What the GrlR surface asks of a nanobody

The target is GrlR, a negative regulator from Enterobacterales. The site is a face of beta strands and their adjoining loops, mixing hydrophobic and charged side chains. All structures and binding effects here are computed, and none is measured.

Target sequence, possibly one domain of the protein: MKDGIYRVTFDSNQNDYGFGIVTVRNGSINGGDHTCYYQGVFVGDKVDLRVVTYNKNNTSVFGDLDKFNLDLSFREMPGGAVFDGCVSGRSDLKLKGSMHFLDDAV

Starting nanobody: QVQLQESGGGLVQAGGSLRLSCAASGSTVSDDITGWYRQAPGKEREFVAAILDDGNTFYADSVKGRFTISRDNAKNTVYLQMNSLKPEDTAVYYCAVTDYWDYDKYYWGQGTQVTVSS

Predicted starting complex, target first:
């Protein structure tokens, strides 16, 4: 993956749609959206992406923080990539999306 | 089973335009990745453009700004509008559909010839 700043869009198989920003640098991918932040490292075309909710609209008094990992596979495209995968340990919870290069990072 | 029918190829003068169509049956193009690929004589098949189920698109650098991929979900059809055509665009153009969740399943059309004369 080319280093830089990317916009990302993604769907789940639960018909949830989202978008965010990530930075790719030296084989790492980090970023977030209005709800979560993401952290991962490329191993070949794969990423184990850590996802952590930082913005809670309906936080239970039990403190259930939504934290999970995605097992993602990436396929490079001119100007970006497509990706697909699932929540680690939950192959029934699938996610797909794309990322598009915006600019170099500083 | 996905079946793809391509149309719109032909002979055109350099600088001209063509619109290719890829009509799909047996799947919805809104749930798949639909792409156009091309193969000139003596060359490997190369990527031209793709449209995703969310409407995001990708283009090969050689066609960016000249070609536009679009989708009509009501007709289950994907289009490739080709403007400012060059002799280098001469090729057989193939439509391909793949499942976003299973990249091993590619479905190809039969191809349509595009010839751009100088």
């Amino acid at each position: 993956m080319k280093d830089g700043i990317y916009r990302v869009t993604f769907d789940s198989n639960q018909n949830d749609y989202g978008f965010g920003i990530v930075t790719v640098r030296n084989g790492s991918i980090n970023g977030g959206d209005h709800t979560c932040y993401y952290q991962g490292v490329f191993v070949g075309d794969k990423v184990d992406l850590r996802v952590v909710t930082y913005n809670k609209n309906n936080t239970s008094v039990f403190g259930d923080l939504d934290k999970f990992n995605l097992d993602l596979s990436f396929r490079e495209m001119p100007g970006g990539a497509v990706f697909d995968g699932c929540v680690s340990g939950r192959s029934d919870l699938k996610l797909k999306g794309s990322m598009h290069f915006l600019d170099d990072a500083v | 089973q996905v079946q793809l029918q391509e149309s719109g190829g032909g002979l055109v003068q350099a600088g001209g335009s063509l619109r290719l169509s890829c009509a799909a049956s047996g799947s919805t193009v809104s749930d798949d990745i639909t792409g156009w690929y091309r193969q000139a004589p003596g060359k490997e098949r190369e990527f031209v453009a793709a449209i995703l189920d969310d409407g995001n698109t990708f283009y090969a650098d050689s066609v960016k700004g000249r070609f536009t991929i679009s989708r009509d979900n009501a007709k289950n059809t994907v289009y490739l509008q080709m403007n400012s055509l060059k002799p280098e665009d001469t090729a057989v153009y193939y439509c391909a559909v793949t499942d976003y969740w299973d990249y091993d399943k590619y479905y190809w059309g039969q191809g349509t010839q595009v010839t751009v004369s100088s």

Numbering runs sequentially along each chain rather than following an antibody scheme. Each step edits the incumbent, the best design so far, and is compared with it.

Step 1. How would you characterise the impact of F58V/Y100F on the bound state? Prediction: it is greatly destabilised. The binder's F58, in CDR2, lies against target M77, G80, V82, S98 and H100. Its Y100, in CDR3, rests on target K96 and G97 and hydrogen bonds to the G97 backbone. The variant has no reliable pose, so neither the smaller valine nor the missing hydroxyl can be singled out.

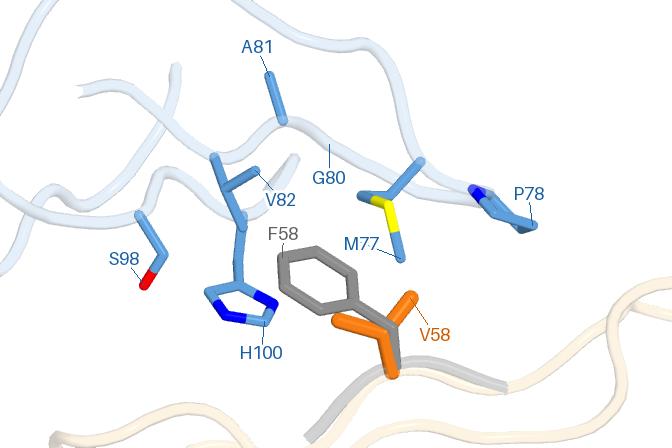
F58V laid onto the incumbent's pose near target M77, V82 and H100, with the old side chain gray, the new one orange and target residues blue. Throughout, dashed lines are the polar contacts of just the one model drawn; a bond that most other predictions lack is treated as absent in the text.

Step 2. Would the binder bind better or worse after D54N/Y106D? Prediction: worse. In CDR2, D54 hydrogen bonds to target T9 and touches Y17, whereas asparagine only grazes T9 and D11. CDR3 position 106 has no stable contact before or after. Binder W101 also leaves target D84, so the cost may extend beyond the lost hydrogen bond.

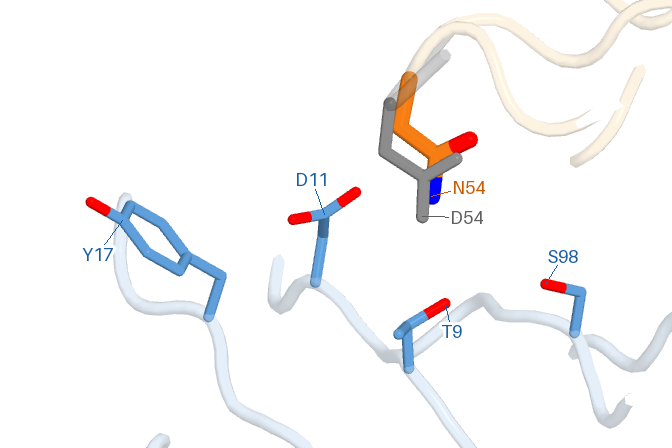
D54N with target T9, D11 and Y17.

Step 3. Would swapping the incumbent for the Y103F variant improve our hit? Prediction: no, it is a lateral change. This CDR3 tyrosine sits against target R75 and D84, while phenylalanine sits against R75 and V82. The hydroxyl seems dispensable, and the incumbent stays.

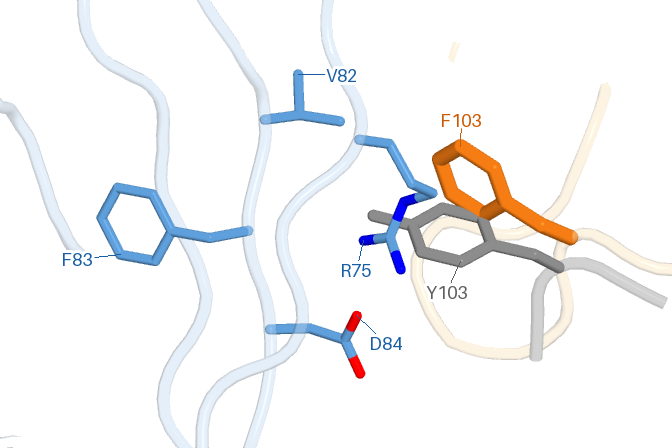
Y103F with target R75, V82 and D84.

Step 4. Suppose someone swapped in Y103L. Would that be an upgrade for binding? Prediction: yes, an upgrade. Leucine nestles against target V82, F83 and D84, and its backbone hydrogen bonds to R75. Binder I33 now reaches target V82 and binder T98 bonds to R75, though some CDR2 contacts fade. A branched hydrophobic side chain probably fits here better than a ring. Y103L is carried forward.

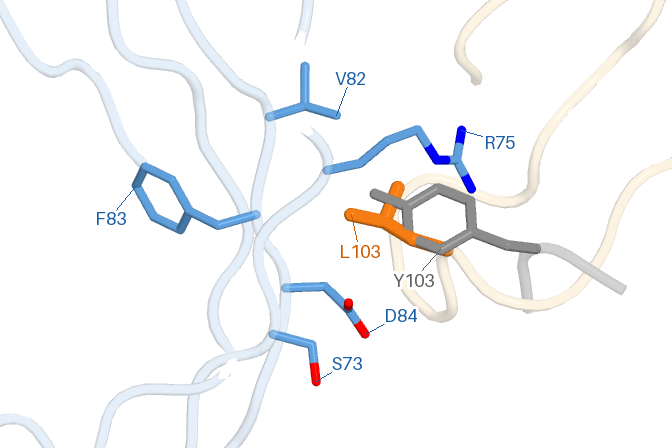
Y103L with target R75, V82, F83 and D84.

Step 5. Is the Y100I variant expected to retain less affinity than the incumbent? Prediction: yes, it retains less. Tyrosine now spans target V82, K96 and G97, with its hydrogen bond to the G97 backbone, but isoleucine keeps only K96. Glycine has no side chain, so a flat ring plausibly covers this patch more fully.

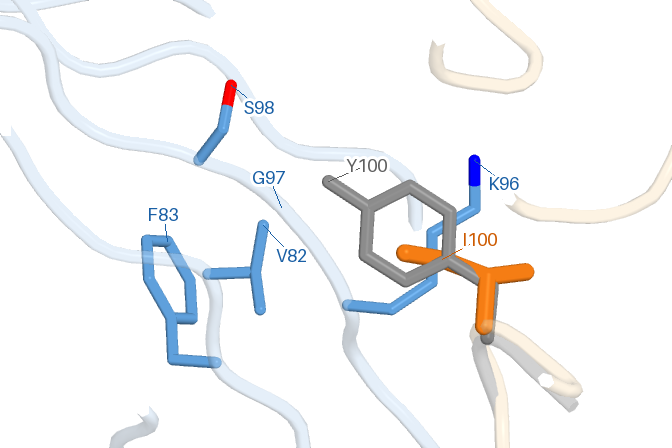
Y100I with target V82, K96 and G97.

Step 6. Does D53A/D102A help or hurt? Prediction: it hurts badly. In CDR2, D53 forms a salt bridge with target K96, which alanine scarcely reaches. The edits also remove like-charge pairings, of binder D53 with target D11 and of CDR3's D102 with target D84. Losing the bridge may outweigh that relief, although neither edit is tested alone.

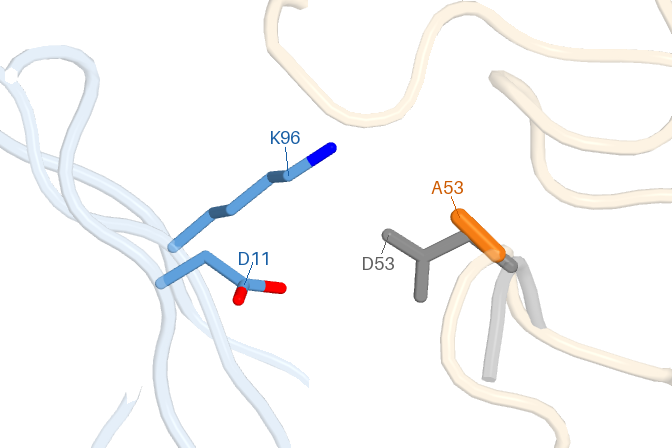
D53A with target D11 and K96.

Step 7. What does F58L do to the bound state? Prediction: it destabilises it severely. Phenylalanine covers target M77, G80, V82 and H100, and with leucine no dependable pose emerges. This lone edit suggests that hydrophobicity is not enough at binder position 58, and that the ring's breadth matters.

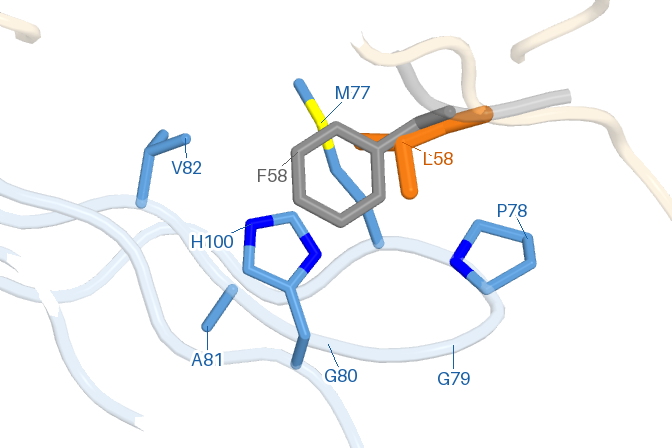
F58L with target M77, G80, V82 and H100.

Step 8. Is binding better or worse after Y100M/W101F? Prediction: worse. Methionine keeps target K96 and G97 but gives up V82 and the hydrogen bond. Next door in CDR3, phenylalanine keeps target K94, L95 and K96 but loses tryptophan's reach to D11, S12 and N13. Both edits shrink the covered surface, and either could be responsible.

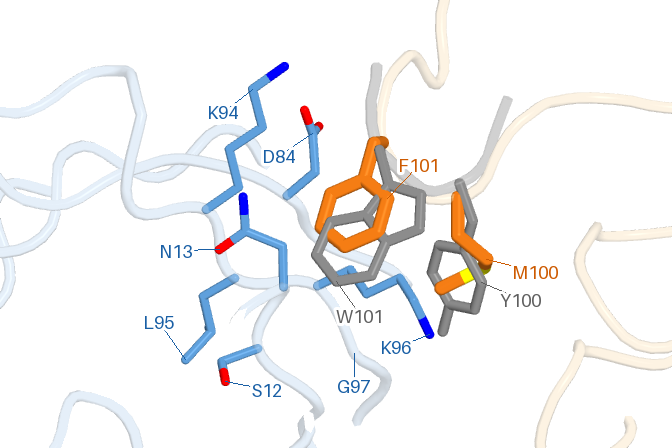
Y100M/W101F with target S12, N13, K94, K96 and G97.

Step 9. Would replacing the incumbent with F58Y/Y106I improve our hit? Prediction: no, it comes out about level. Tyrosine at 58 holds target M77 and G80 but not V82 or H100. Binder Y106 by now both touches and hydrogen bonds to target R75, and isoleucine keeps just the packing. Another aromatic ring appears tolerable at 58, at least in this pairing. The incumbent stays.

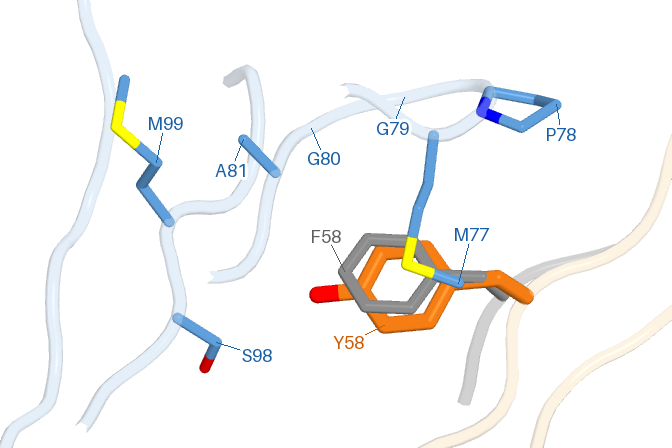
F58Y with target M77, G79 and G80.

Step 10. Suppose F58S/L103G were swapped in. Would that be an upgrade? Prediction: no, a steep downgrade. The edits remove the ring over target M77 and G80 and the leucine against target V82, F83 and D84. No trustworthy pose remains. Small polar serine and side-chain-free glycine presumably leave too little hydrophobic contact, though their shares of the loss are unknown.

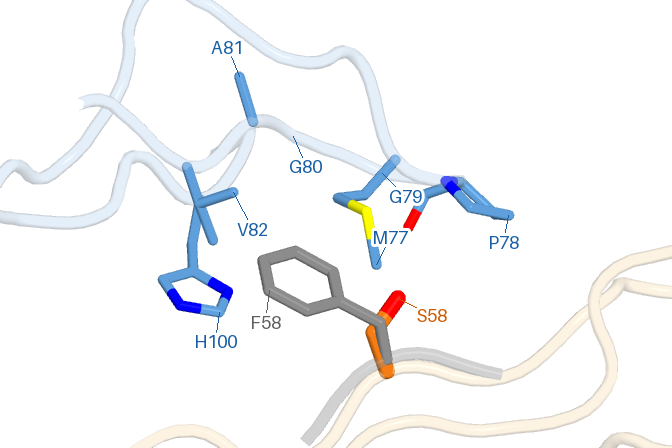
F58S laid onto the incumbent's pose near target M77, G80 and V82.

Step 11. Is the T98I/Y100F variant expected to retain less affinity than the incumbent? Prediction: no, it holds more. In CDR3, isoleucine gives up threonine's hydrogen bond and only brushes target R75. Phenylalanine loses the bond to the target's G97 backbone but still covers V82, K96 and G97. The contacts do not explain the gain, but they suggest that the ring matters more than the hydroxyl, and that F58V is the likelier problem in step 1. Both edits are carried forward.

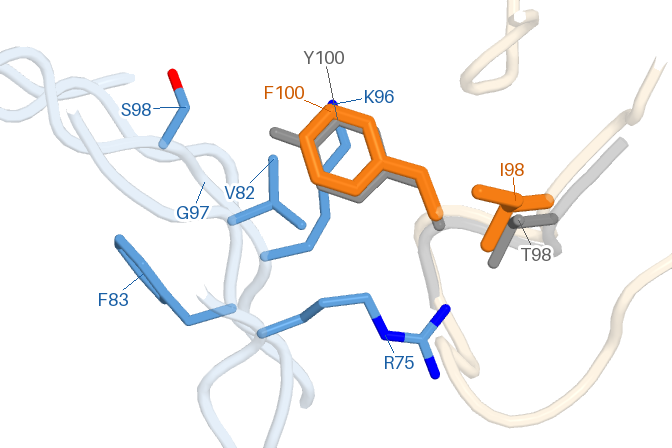
T98I/Y100F with target R75, V82, K96 and G97.

Step 12. Does N56S/Y106E help or hurt? Prediction: it helps. In CDR2, serine largely gives up asparagine's contact with target H100. Glutamate replaces tyrosine's hydrogen bond and packing against target R75 with a salt bridge. Binder I98 settles onto R75, and binder F58 trades target V82 for G79. The charge pairing is a plausible cause, but is not isolated. Both edits join the incumbent.

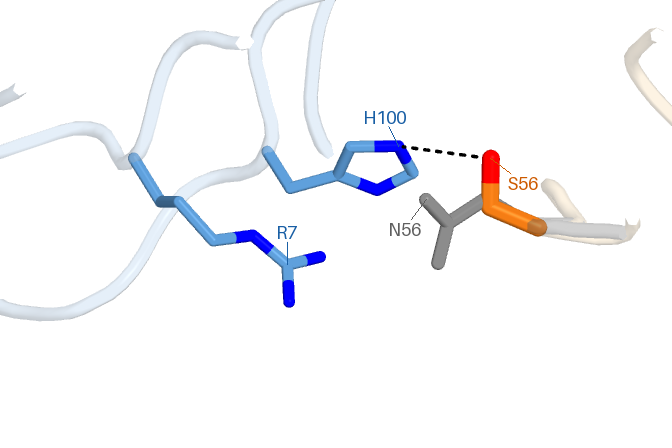
N56S with target R7 and H100.

Step 13. How would you characterise the effect of I98E/F100S on the bound state? Prediction: it is destabilised. Glutamate at 98 turns isoleucine's packing on target R75 into a salt bridge, but binder E106 loses its own, so the bridge merely moves. Serine hydrogen bonds to target K96 yet abandons the ring's packing on V82, K96 and G97. The new polar contacts apparently cannot replace the lost ones.

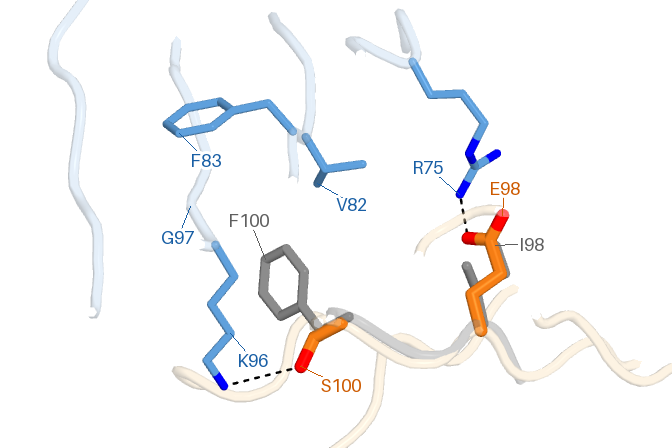
I98E/F100S with target R75, V82, K96 and G97.

Step 14. Would the binder bind better or worse after S56T/L103P? Prediction: much worse. Threonine makes fuller contact with target H100 than serine does, but proline keeps only target D84, losing leucine's V82 and F83. Proline also restricts the backbone and may distort CDR3, making it the likelier cause, though the edits come together.

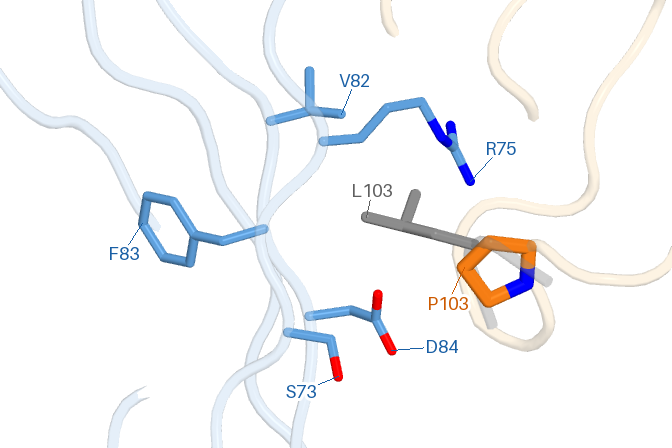
L103P with target V82, F83 and D84.

Step 15. Would applying F58L to the present incumbent improve our hit? Prediction: no, a setback. Leucine holds target M77 and G79 but loses phenylalanine's G80 and H100. A pose survives this time and the penalty is milder than in step 7, perhaps because the edits adopted since then support the interface.

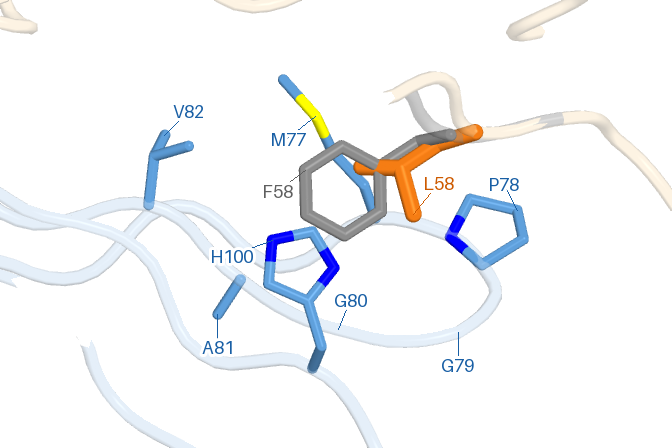
F58L with target M77, G79, G80 and H100.

Step 16. Suppose someone swapped in S56G. Would that be an upgrade for binding? Prediction: no, more of a wash. Serine only skims target H100, and glycine makes no lasting contact. The serine side chain seems to contribute little, and the incumbent is kept.

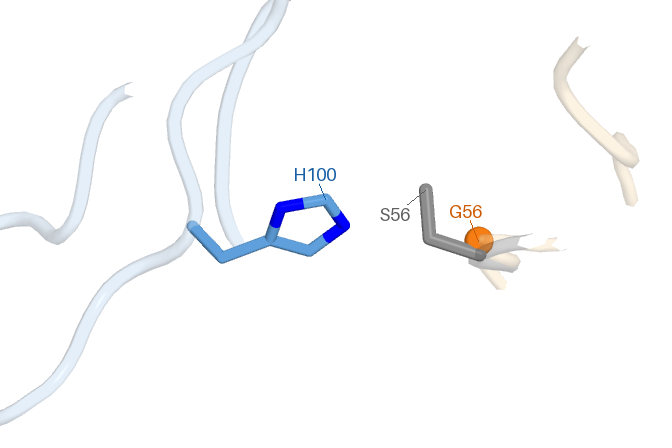
S56G with target H100.

Step 17. Is the D53N/F58S variant expected to retain less affinity than the incumbent? Prediction: yes, far less. Asparagine lacks the charge that pairs with target K96, and serine lacks the ring that covers target M77, G79, G80 and H100. No credible pose is found. The result fits the earlier losses at both positions without separating them.

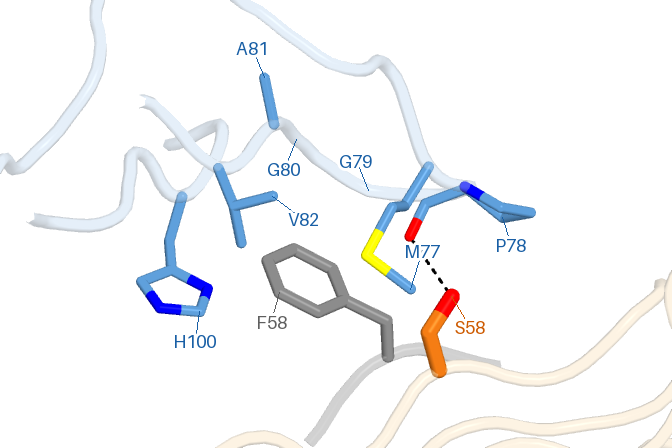
F58S laid onto the incumbent's pose near target M77, G79, G80 and H100.

The best design overall comes from step 12 and carries N56S/T98I/Y100F/Y103L/Y106E. It is predicted to bind far better than the starting nanobody, with a confidently modelled interface.

Final nanobody: QVQLQESGGGLVQAGGSLRLSCAASGSTVSDDITGWYRQAPGKEREFVAAILDDGSTFYADSVKGRFTISRDNAKNTVYLQMNSLKPEDTAVYYCAVIDFWDLDKEYWGQGTQVTVSS

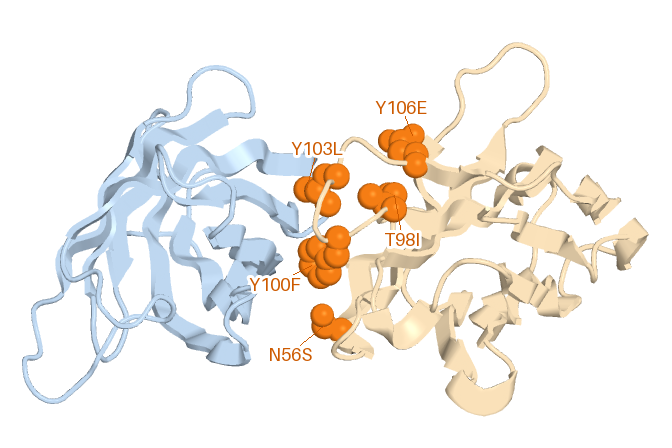
The whole final complex, with the target pale blue, the binder pale orange and side chains that differ from the start as orange spheres.

The predictions favor a binder that covers this face with broad hydrophobic side chains. They favor an aromatic ring at binder 58 over the target's M77 to G80 loop, phenylalanine at 100 across target V82, K96 and G97, and leucine at 103 against target V82, F83 and D84. Binder W101 spans target D11 to N13 and K94 to K96, though its only replacement is part of a pair. Binder I33 and L52 on target V82, and framework F47 on target M77 and P78, add packing that no step tests.

Around this core, the predictions favor acids facing the target's positive charges, with binder D53 at K96 and binder E106 at R75, although both rest on paired edits. Binder I98 also packs against R75, and framework Y37 hydrogen bonds to it. Binder 56 can be serine or glycine. The changes to avoid, on this computed evidence, are non-aromatic residues at 58 or 100, glycine or proline at 103, loss of the charge at 53, and a second acid at 98 that may compete for target R75.